# Antibody substitutions against a DUF6455 domain-containing protein

The target is a DUF6455 domain-containing protein from Tranquillimonas alkanivorans: MLGMSRYDRHAMLVNRMADTAGVDLGEALQRGRITPDDLSDLVFSCVACRDADACPKWLDDHAGRTVPAPGFCRNKPWFEARRAEVVADAPRDHGEER

The starting antibody Fv, numbered sequentially along each chain, is: VH: QVQLQESGPGLVAPSQSLSITCTVSGFSLTSKAINWVRQPPGKGLEWLGMIYENGSAYYNSALKSRLSISKDNSKSQVFLKMNSLHTDDTARYYCAREKKASLDYWGQGTTVTVSS VL: DIVLTQSPASLSASVGETVTITCRASGNIDEVLAWYQQKQGKSPQLLVYYADLLADGVPSRFSGSGSGTQYSLKINSLQPDDFGSYYCQHTEGNVWTFGGGTKLEIK

Co-folded model of the target and the binder:
Amino acid sequence: MLGMSRYDRHAMLVNRMADTAGVDLGEALQRGRITPDDLSDLVFSCVACRDADACPKWLDDHAGRTVPAPGFCRNKPWFEARRAEVVADAPRDHGEER
Amino acid sequence: QVQLQESGPGLVAPSQSLSITCTVSGFSLTSKAINWVRQPPGKGLEWLGMIYENGSAYYNSALKSRLSISKDNSKSQVFLKMNSLHTDDTARYYCAREKKASLDYWGQGTTVTVSS
Amino acid sequence: DIVLTQSPASLSASVGETVTITCRASGNIDEVLAWYQQKQGKSPQLLVYYADLLADGVPSRFSGSGSGTQYSLKINSLQPDDFGSYYCQHTEGNVWTFGGGTKLEIK
């Protein structure tokens, strides 16, 4: 059985990986682009990652940066599809600081 | 309601190519990955390959040289192509949706017979 | 790649009995295992994901268990509608694998 602490650990990894990949999961949820069930799906997909030991180290090495999710991440294709979706919907002349 | 439906040629000659279309509804192909699975008559399930939300595809290593999976998100269609057919490629071909590291919805499948 | 070995290959049981089908992985799969039921002439249907979580609409008489390399599907109070084939499945590293199947026949 997937225990509460294992689920919570992978939920944390998903949130960290989304941030690093430039996908704001909170905003996506607020705008209705994803559902709470979609977030749960990401967590279960993350539990299926064969490189669970490598993931925290990679995240630590890339903390504070925005870079594509690594090749071992089972959620990488999903994050990339969301980034393409966000870019397509983004207002012009956003004015964000680099 | 989530649905998947396969459409294929039925009968194909050896050495020719197979093309099957999976049409989906009730979800977006940018939200869920799709897998292809086949089942020869009286035998078990064999994974063929998959296509992710971003369009990247991966294949069963034993079949990789003959397989191509692609999709058209705007048409809600996923395509399976297999080249250089043999009679042992005779099977029922399924597409199925990935959710939570499992296949939660399957099409009804389409039977392909490879025969001279 | 992970290989899944199901046992038994077939079994017969009577309505009302409890049966257990097993799936052994060639290496640790960390409970990333699903079970499917396939009735004759039909598509597979998901029963269990993540070793022990029931899919929507699946009766509670089905249950999954296991850890590491050994997993089981248990069917309590077998019904006539339960006969068919059962498959386990694992995925990791962009690869999907099915067990060879177990055929359940009702006496």
């Amino acid at each position: 059985m997937l225990g509460m602490s294992r689920y919570d650990r992978h939920a944390m990894l998903v949130n960290r990986m989304a941030d690093t990949a430039g996908v704001d999961l909170g905003e996506a949820l607020q705008r209705g682009r994803i559902t709470p069930d979609d977030l749960s799906d990401l967590v279960f997909s993350c539990v299926a990652c064969r490189d669970a030991d490598a993931c925290p180290k990679w995240l630590d090495d890339h903390a504070g940066r925005t870079v594509p999710a690594p090749g071992f991440c089972r959620n990488k294709p999903w994050f990339e599809a969301r980034r393409a979706e966000v870019v397509a919907d983004a207002p012009r002349d956003h004015g964000e600081e680099r | 309601q989530v649905q998947l439906q396969e459409s294929g040629p039925g009968l194909v000659a050896p050495s020719q190519s197979l093309s099957i279309t999976c049409t989906v509804s009730g979800f977006s192909l940018t939200s869920k990955a799709i897998n292809w699975v086949r089942q020869p008559p009286g035998k078990g399930l064999e994974w063929l390959g998959m296509i992710y939300e971003n369009g990247s595809a991966y294949y069963n290593s034993a079949l990789k040289s003959r397989l191509s999976i692609s999709k058209d998100n705007s048409k809600s269609q996923v395509f399976l192509k297999m080249n250089s057919l043999h009679t042992d490629d005779t099977a029922r071909y399924y597409c199925a949706r990935e959710k939570k590291a499992s296949l939660d919805y399957w099409g009804q499948g389409t039977t392909v017979t490879v025969s001279s | 790649d992970i290989v899944l070995t199901q046992s038994p290959a077939s079994l017969s049981a009577s309505v009302g009995e409890t049966v257990t089908i097993t799936c052994r992985a060639s290496g640790n799969i960390d409970e990333v295992l699903a079970w499917y039921q396939q009735k004759q002439g039909k598509s597979p249907q998901l029963l269990v994901y993540y070793a022990d979580l029931l899919a929507d609409g699946v009766p509670s008489r089905f249950s999954g268990s296991g850890s590491g390399t050994q997993y089981s599907l248990k069917i309590n109070s077998l019904q006539p509608d339960d006969f068919g084939s059962y498959y386990c499945q694992h995925t990791e590293g962009n690869v999907w694998t099915f067990g060879g199947g177990t055929k359940l026949e009702i006496k």

All structures and binding changes described here are computational predictions, and none has been checked by experiment.

## The target's helical face

VL Y50, in CDR-L2, lies against target F44 and V47 and hydrogen-bonds to the backbone of F44 and A48. What does Y50→W do?

The substitution is predicted to be strongly deleterious, and the starting design remains the current lead. The mutant cannot be placed reliably on the target. Tryptophan is bulkier and lacks the tyrosine hydroxyl, so it may be unable to reproduce the same hydrogen bonds.

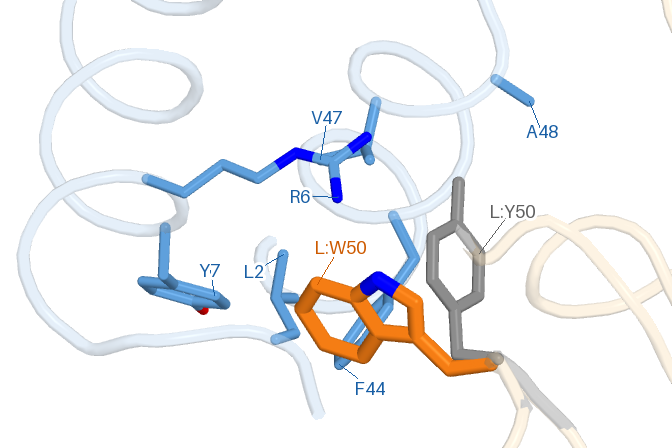
VL Y50→W beside target R6, F44, V47 and A48, with the old side chain gray, the new one orange and target residues blue. Here and below, any dashes link polar atoms that lie close in one sampled model; the text goes by what most predictions agree on, which may be fewer bonds.

VH S31, in CDR-H1, only grazes target W78 and R82. How does S31→G fare?

Predicted binding is essentially unchanged, and the substitution is not kept. Glycine makes the same faint contact, suggesting that the serine side chain contributes little.

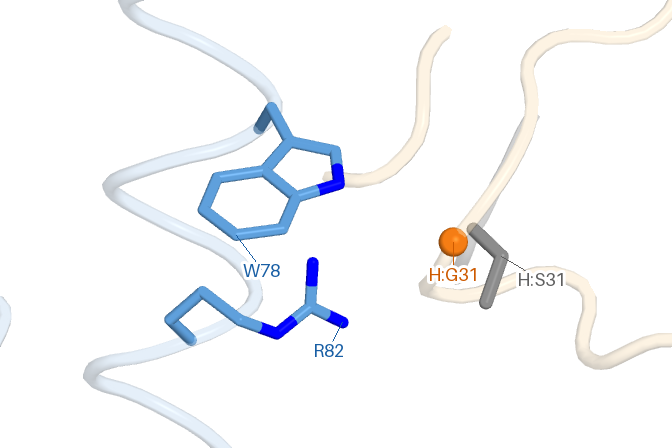
VH S31→G near target W78 and R82.

VH K100, in CDR-H3, forms a salt bridge with target D37, rests against S40, D41 and F44, and hydrogen-bonds to D41 through its backbone. What follows from K100→I?

Predicted affinity decreases sharply, so lysine stays. No dependable binding mode emerges. Isoleucine is hydrophobic, which might suit F44, but it is shorter and uncharged, and probably leaves the acidic D37 without an important partner.

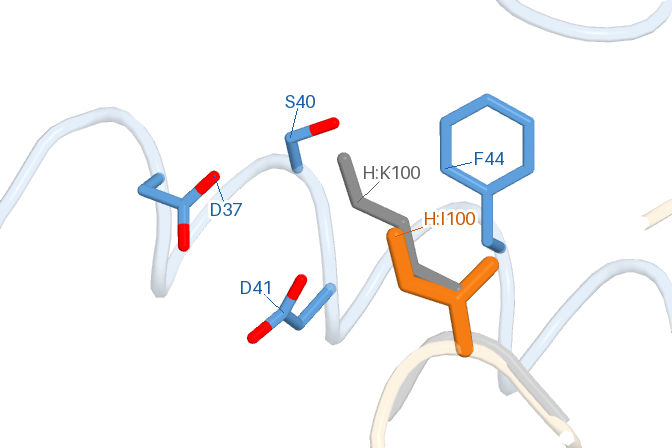
VH K100→I among target D37, S40, D41 and F44.

## The flanking loops

VL V32, in CDR-L1, touches target A48. What is the effect of V32→L?

The substitution is predicted to be neutral and is not carried forward. Leucine contacts target R6, F44 and V47 instead, and the Fv shifts. New hydrogen bonds reach the target backbone, from VH N54 to G71, VH K100 to D37 and VL N94 to R50. The longer side chain seems to trade one arrangement for a comparable one, so added contacts need not mean a better design.

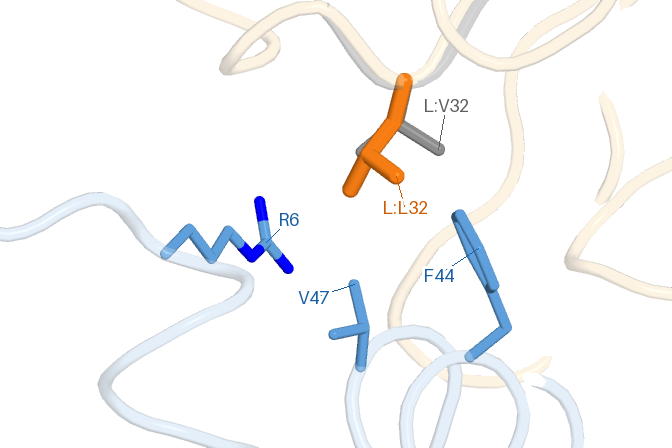
VL V32→L with target R6, F44 and V47.

VL E31, also in CDR-L1, makes a salt bridge with target R6. How does E31→V affect predicted binding?

It is greatly reduced, and the current lead stands. The modelled complex is too uncertain for its contacts to be read. Valine cannot balance the charge of R6, which suggests that this ion pair helps anchor VL.

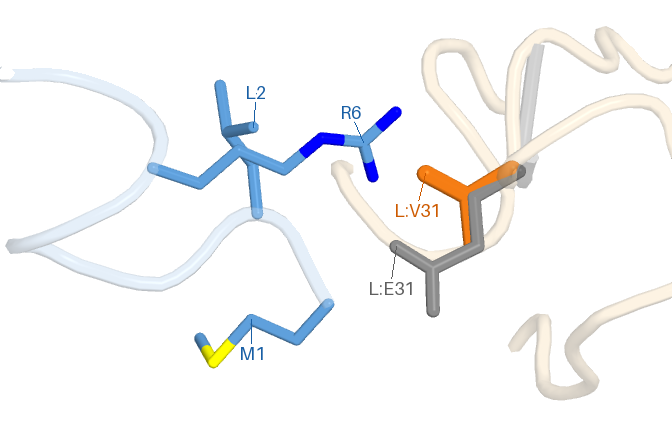
VL E31→V near target M1, L2 and R6.

VH N54, in CDR-H2, sits against target P77 and hydrogen-bonds to E80. What happens with N54→G?

Predicted binding is about the same, and asparagine is retained. Glycine gives up the hydrogen bond and just brushes P77, while the Fv moves on the target. The bond to E80 appears dispensable, perhaps because water can readily replace it.

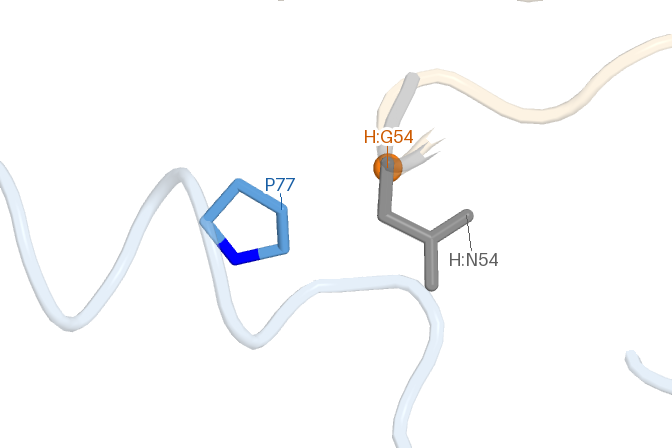
VH N54→G next to target P77.

VL G93, in CDR-L3, has no consistent contact with the target. What does G93→L bring?

The substitution is expected to reduce affinity severely and is discarded. The mutant has no well-defined position on the target. Lost contacts cannot explain this, but the loop may need a backbone shape that glycine allows, or may lack room for leucine.

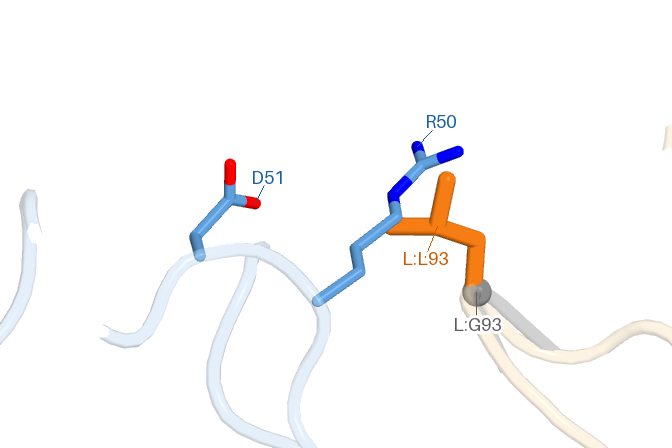
VL G93→L near target R50 and D51.

## CDR-H2 and CDR-H3

VH Y52, in CDR-H2, leans on target P77. How does Y52→W fare?

The substitution is predicted to be beneficial, and this mutant becomes the current lead. Tryptophan keeps the contact with P77 and also reaches R74. Aromatic faces pair well with both proline rings and arginine side chains, and the larger indole probably spans the two.

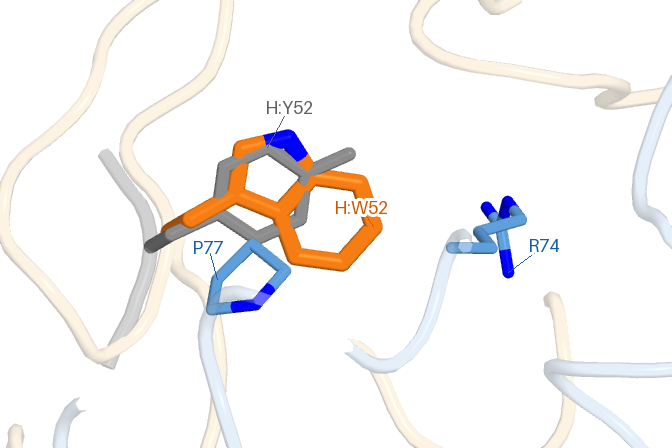
VH Y52→W with target R74 and P77.

With VH W52 now touching target R74 and P77, what does W52→M do?

Predicted affinity decreases markedly, so tryptophan stays. Methionine holds R74 but not P77, and the Fv shifts. VH T30 loses its hydrogen bonds to target R82, and VH K32 its salt bridge to D38. In exchange, VH E53 pairs with R74, VH Y58 touches R50 and VH K100 bonds to the D37 backbone, but these do not make up the difference. A slim, flexible side chain seems a poor stand-in for a broad ring.

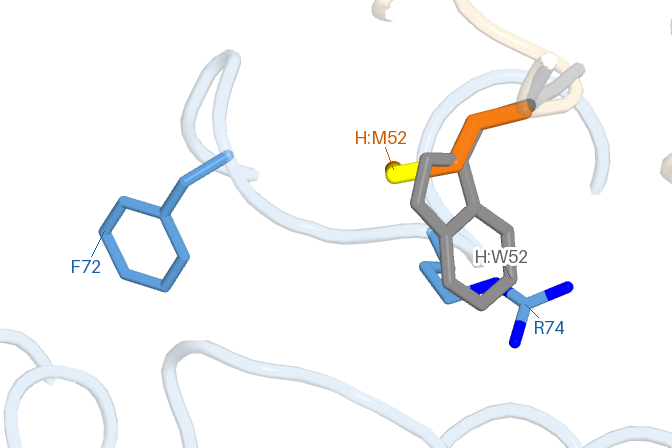
VH W52→M near target F72 and R74.

VH K100 pairs with target D37 and lies along S40, D41 and F44. What is the effect of K100→R?

The substitution is expected to enhance affinity, and it joins VH W52 in the current lead. Arginine forms salt bridges with both D37 and D41, hydrogen-bonds to S40 and still lies against D41 and F44. Neighboring VH K99 also gains a salt bridge to D41. The guanidinium group likely keeps the charge that isoleucine lacked while engaging more oxygens than lysine can.

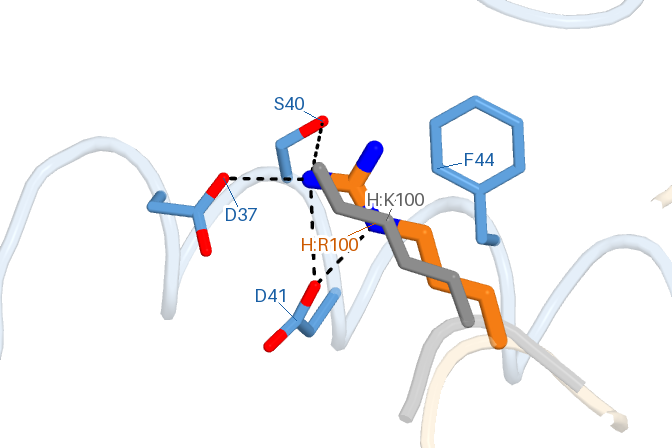
VH K100→R among target D37, S40, D41 and F44.

VH W52 rests on target R74 and P77. What follows from W52→I?

Predicted binding is much reduced, and the current lead is kept. Isoleucine touches only R74, and the Fv adopts a different binding mode. As with methionine, hydrophobic character alone appears insufficient to hold P77.

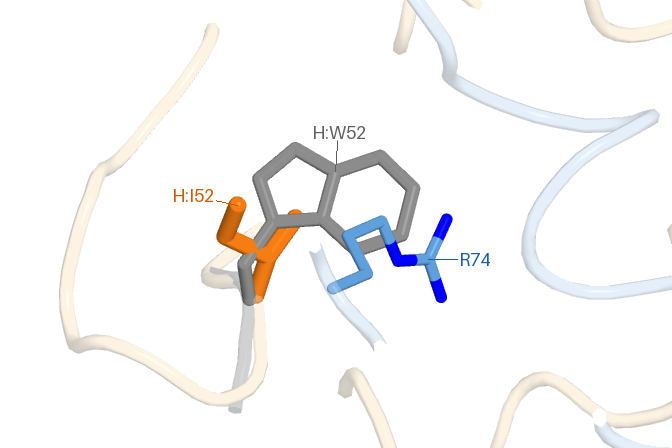
VH W52→I beside target R74.

## VL at target F44 and the N-terminus

VL Y50 contacts target F44 and V47 and bonds to the backbone of F44 and A48. How does Y50→W fare alongside VH W52 and R100?

It is again predicted to be strongly deleterious and is not adopted. This time the contacts can be read: tryptophan still meets F44 and V47, but the backbone hydrogen bonds disappear, as does the salt bridge from VH K99 to target D41. This supports the inference that tyrosine matters here for its hydroxyl as well as its ring.

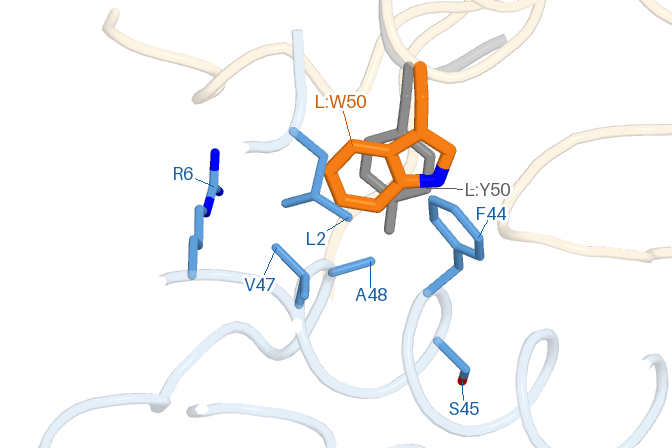
VL Y50→W with target F44, S45, V47 and A48.

VL L53, in CDR-L2, also lies against target F44. What happens with L53→F?

Predicted affinity decreases, and leucine is retained. Phenylalanine keeps F44 and adds target L2, so the contacts do not explain the decline. The rigid ring may simply fit less comfortably.

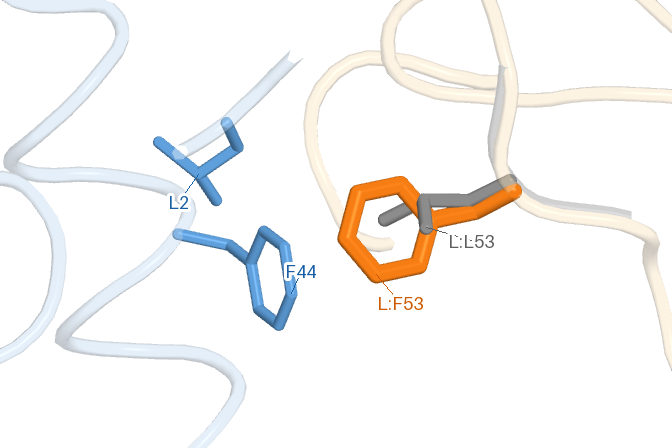
VL L53→F with target L2 and F44.

In the current lead, VL E31 touches target M1 as well as pairing with R6. What does E31→V do in this setting?

Predicted binding is greatly reduced, and glutamate stays. Once more, no trustworthy complex is obtained. The gains in VH apparently cannot compensate for removing the acidic partner of R6.

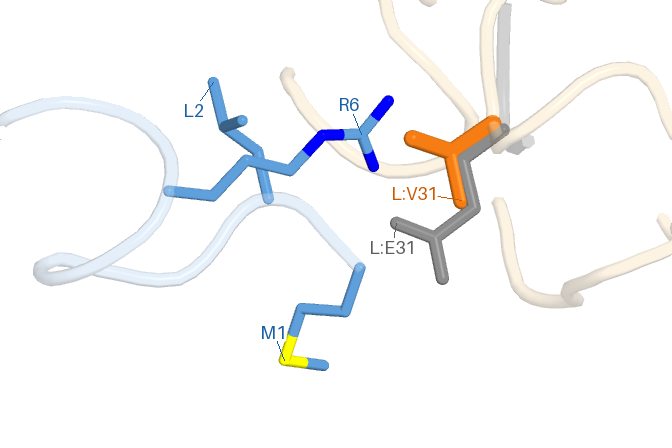
VL E31→V near target M1, L2 and R6.

## VH around target P77 and W78

VH S31 makes only glancing contact with target W78 and R82. What is the effect of S31→Y?

Predicted affinity increases, and the mutant becomes the current lead. Tyrosine settles against target I34, W78 and R82 and hydrogen-bonds to the backbone of R33. It probably fills space that neither serine nor glycine could reach. A position that is indifferent to losing its side chain can thus still reward a larger one.

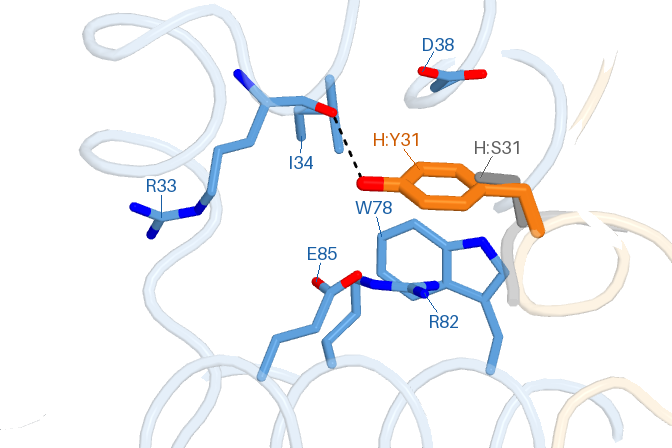
VH S31→Y with target R33, I34, W78 and R82.

VH W52 spans target R74 and P77. With VH Y31 and R100 in place, how does W52→Y fare?

The substitution is expected to reduce affinity substantially, so tryptophan remains. Tyrosine touches P77 but not R74, and across the interface VL E31 loses its salt bridge to target R6. Of the residues tried here, only tryptophan contacts both R74 and P77, which is the likeliest source of its advantage.

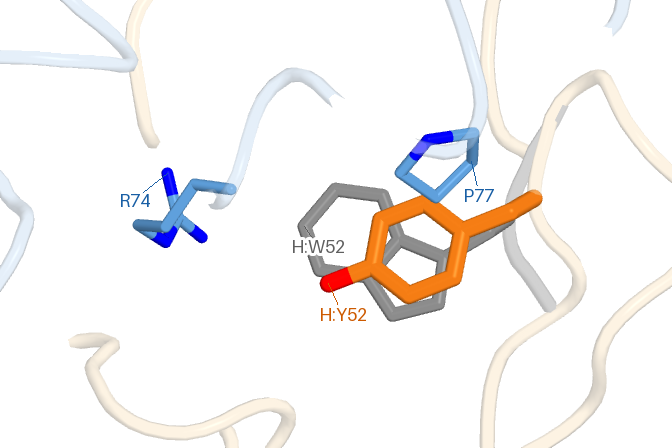
VH W52→Y with target R74 and P77.

VH E53, in CDR-H2, lies against target W78. What follows from E53→L?

The substitution is predicted to be strongly deleterious and is dropped. Leucine still touches W78, but the Fv shifts. VH T30 loses its hydrogen bonds to target R82, and VH Y31 its bond to the R33 backbone. VH Y31 instead touches A81 and bonds to E85, while VH W52 bonds to the R74 backbone. Glutamate may help set the register of these loops, although its own contact does not reveal how.

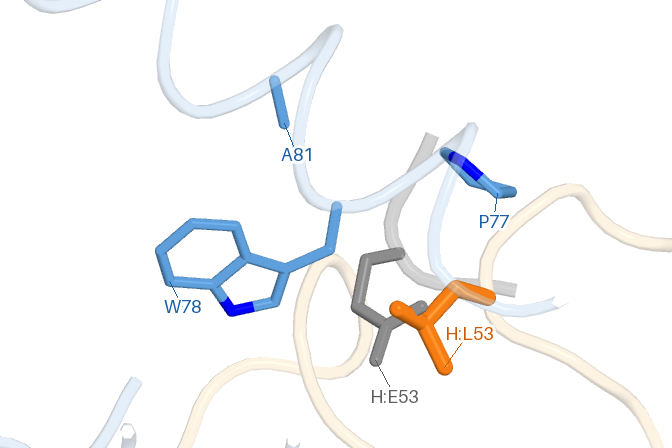
VH E53→L near target P77, W78 and A81.

## What the target wants from a binder

The best design carries VH S31→Y, Y52→W and K100→R and is predicted to bind far better than the start, with a confidently modelled interface.

Its sequence is: VH: QVQLQESGPGLVAPSQSLSITCTVSGFSLTYKAINWVRQPPGKGLEWLGMIWENGSAYYNSALKSRLSISKDNSKSQVFLKMNSLHTDDTARYYCAREKRASLDYWGQGTTVTVSS VL: DIVLTQSPASLSASVGETVTITCRASGNIDEVLAWYQQKQGKSPQLLVYYADLLADGVPSRFSGSGSGTQYSLKINSLQPDDFGSYYCQHTEGNVWTFGGGTKLEIK

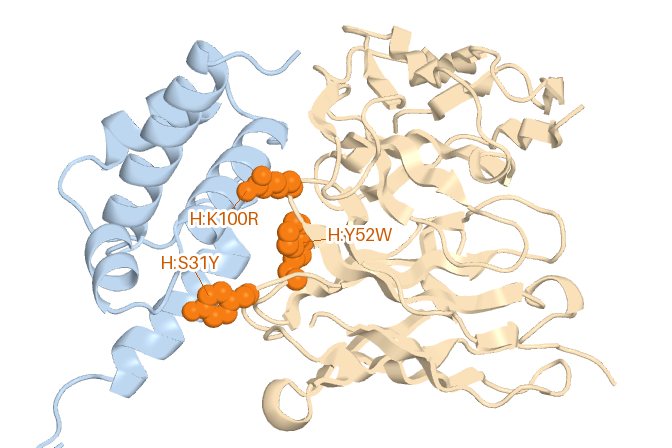
The whole final complex, with the target pale blue, the binder pale orange and side chains that differ from the start as orange spheres.

The predictions favor complementary charges. Target D37, D38 and D41 are met by VH K32, K99 and R100, with arginine preferred over lysine at VH 100. Target R6 calls for an acidic partner at VL 31. VH E98 and VL E92 also pair with target R74 and R50, though neither was varied.

They also favor aromatic residues matched to their sites: tryptophan at VH 52 across target R74 and P77, tyrosine at VH 31 against I34, W78 and R82, and tyrosine at VL 50, where it both covers F44 and bonds to the target backbone. VH 54 tolerates glycine and VL 32 tolerates leucine, without predicted gain.

The predictions argue against replacing the charged residues at VH 53, VH 100 or VL 31 with aliphatic ones, against smaller side chains at VH 52, and against extra bulk at VL 50, 53 or 93.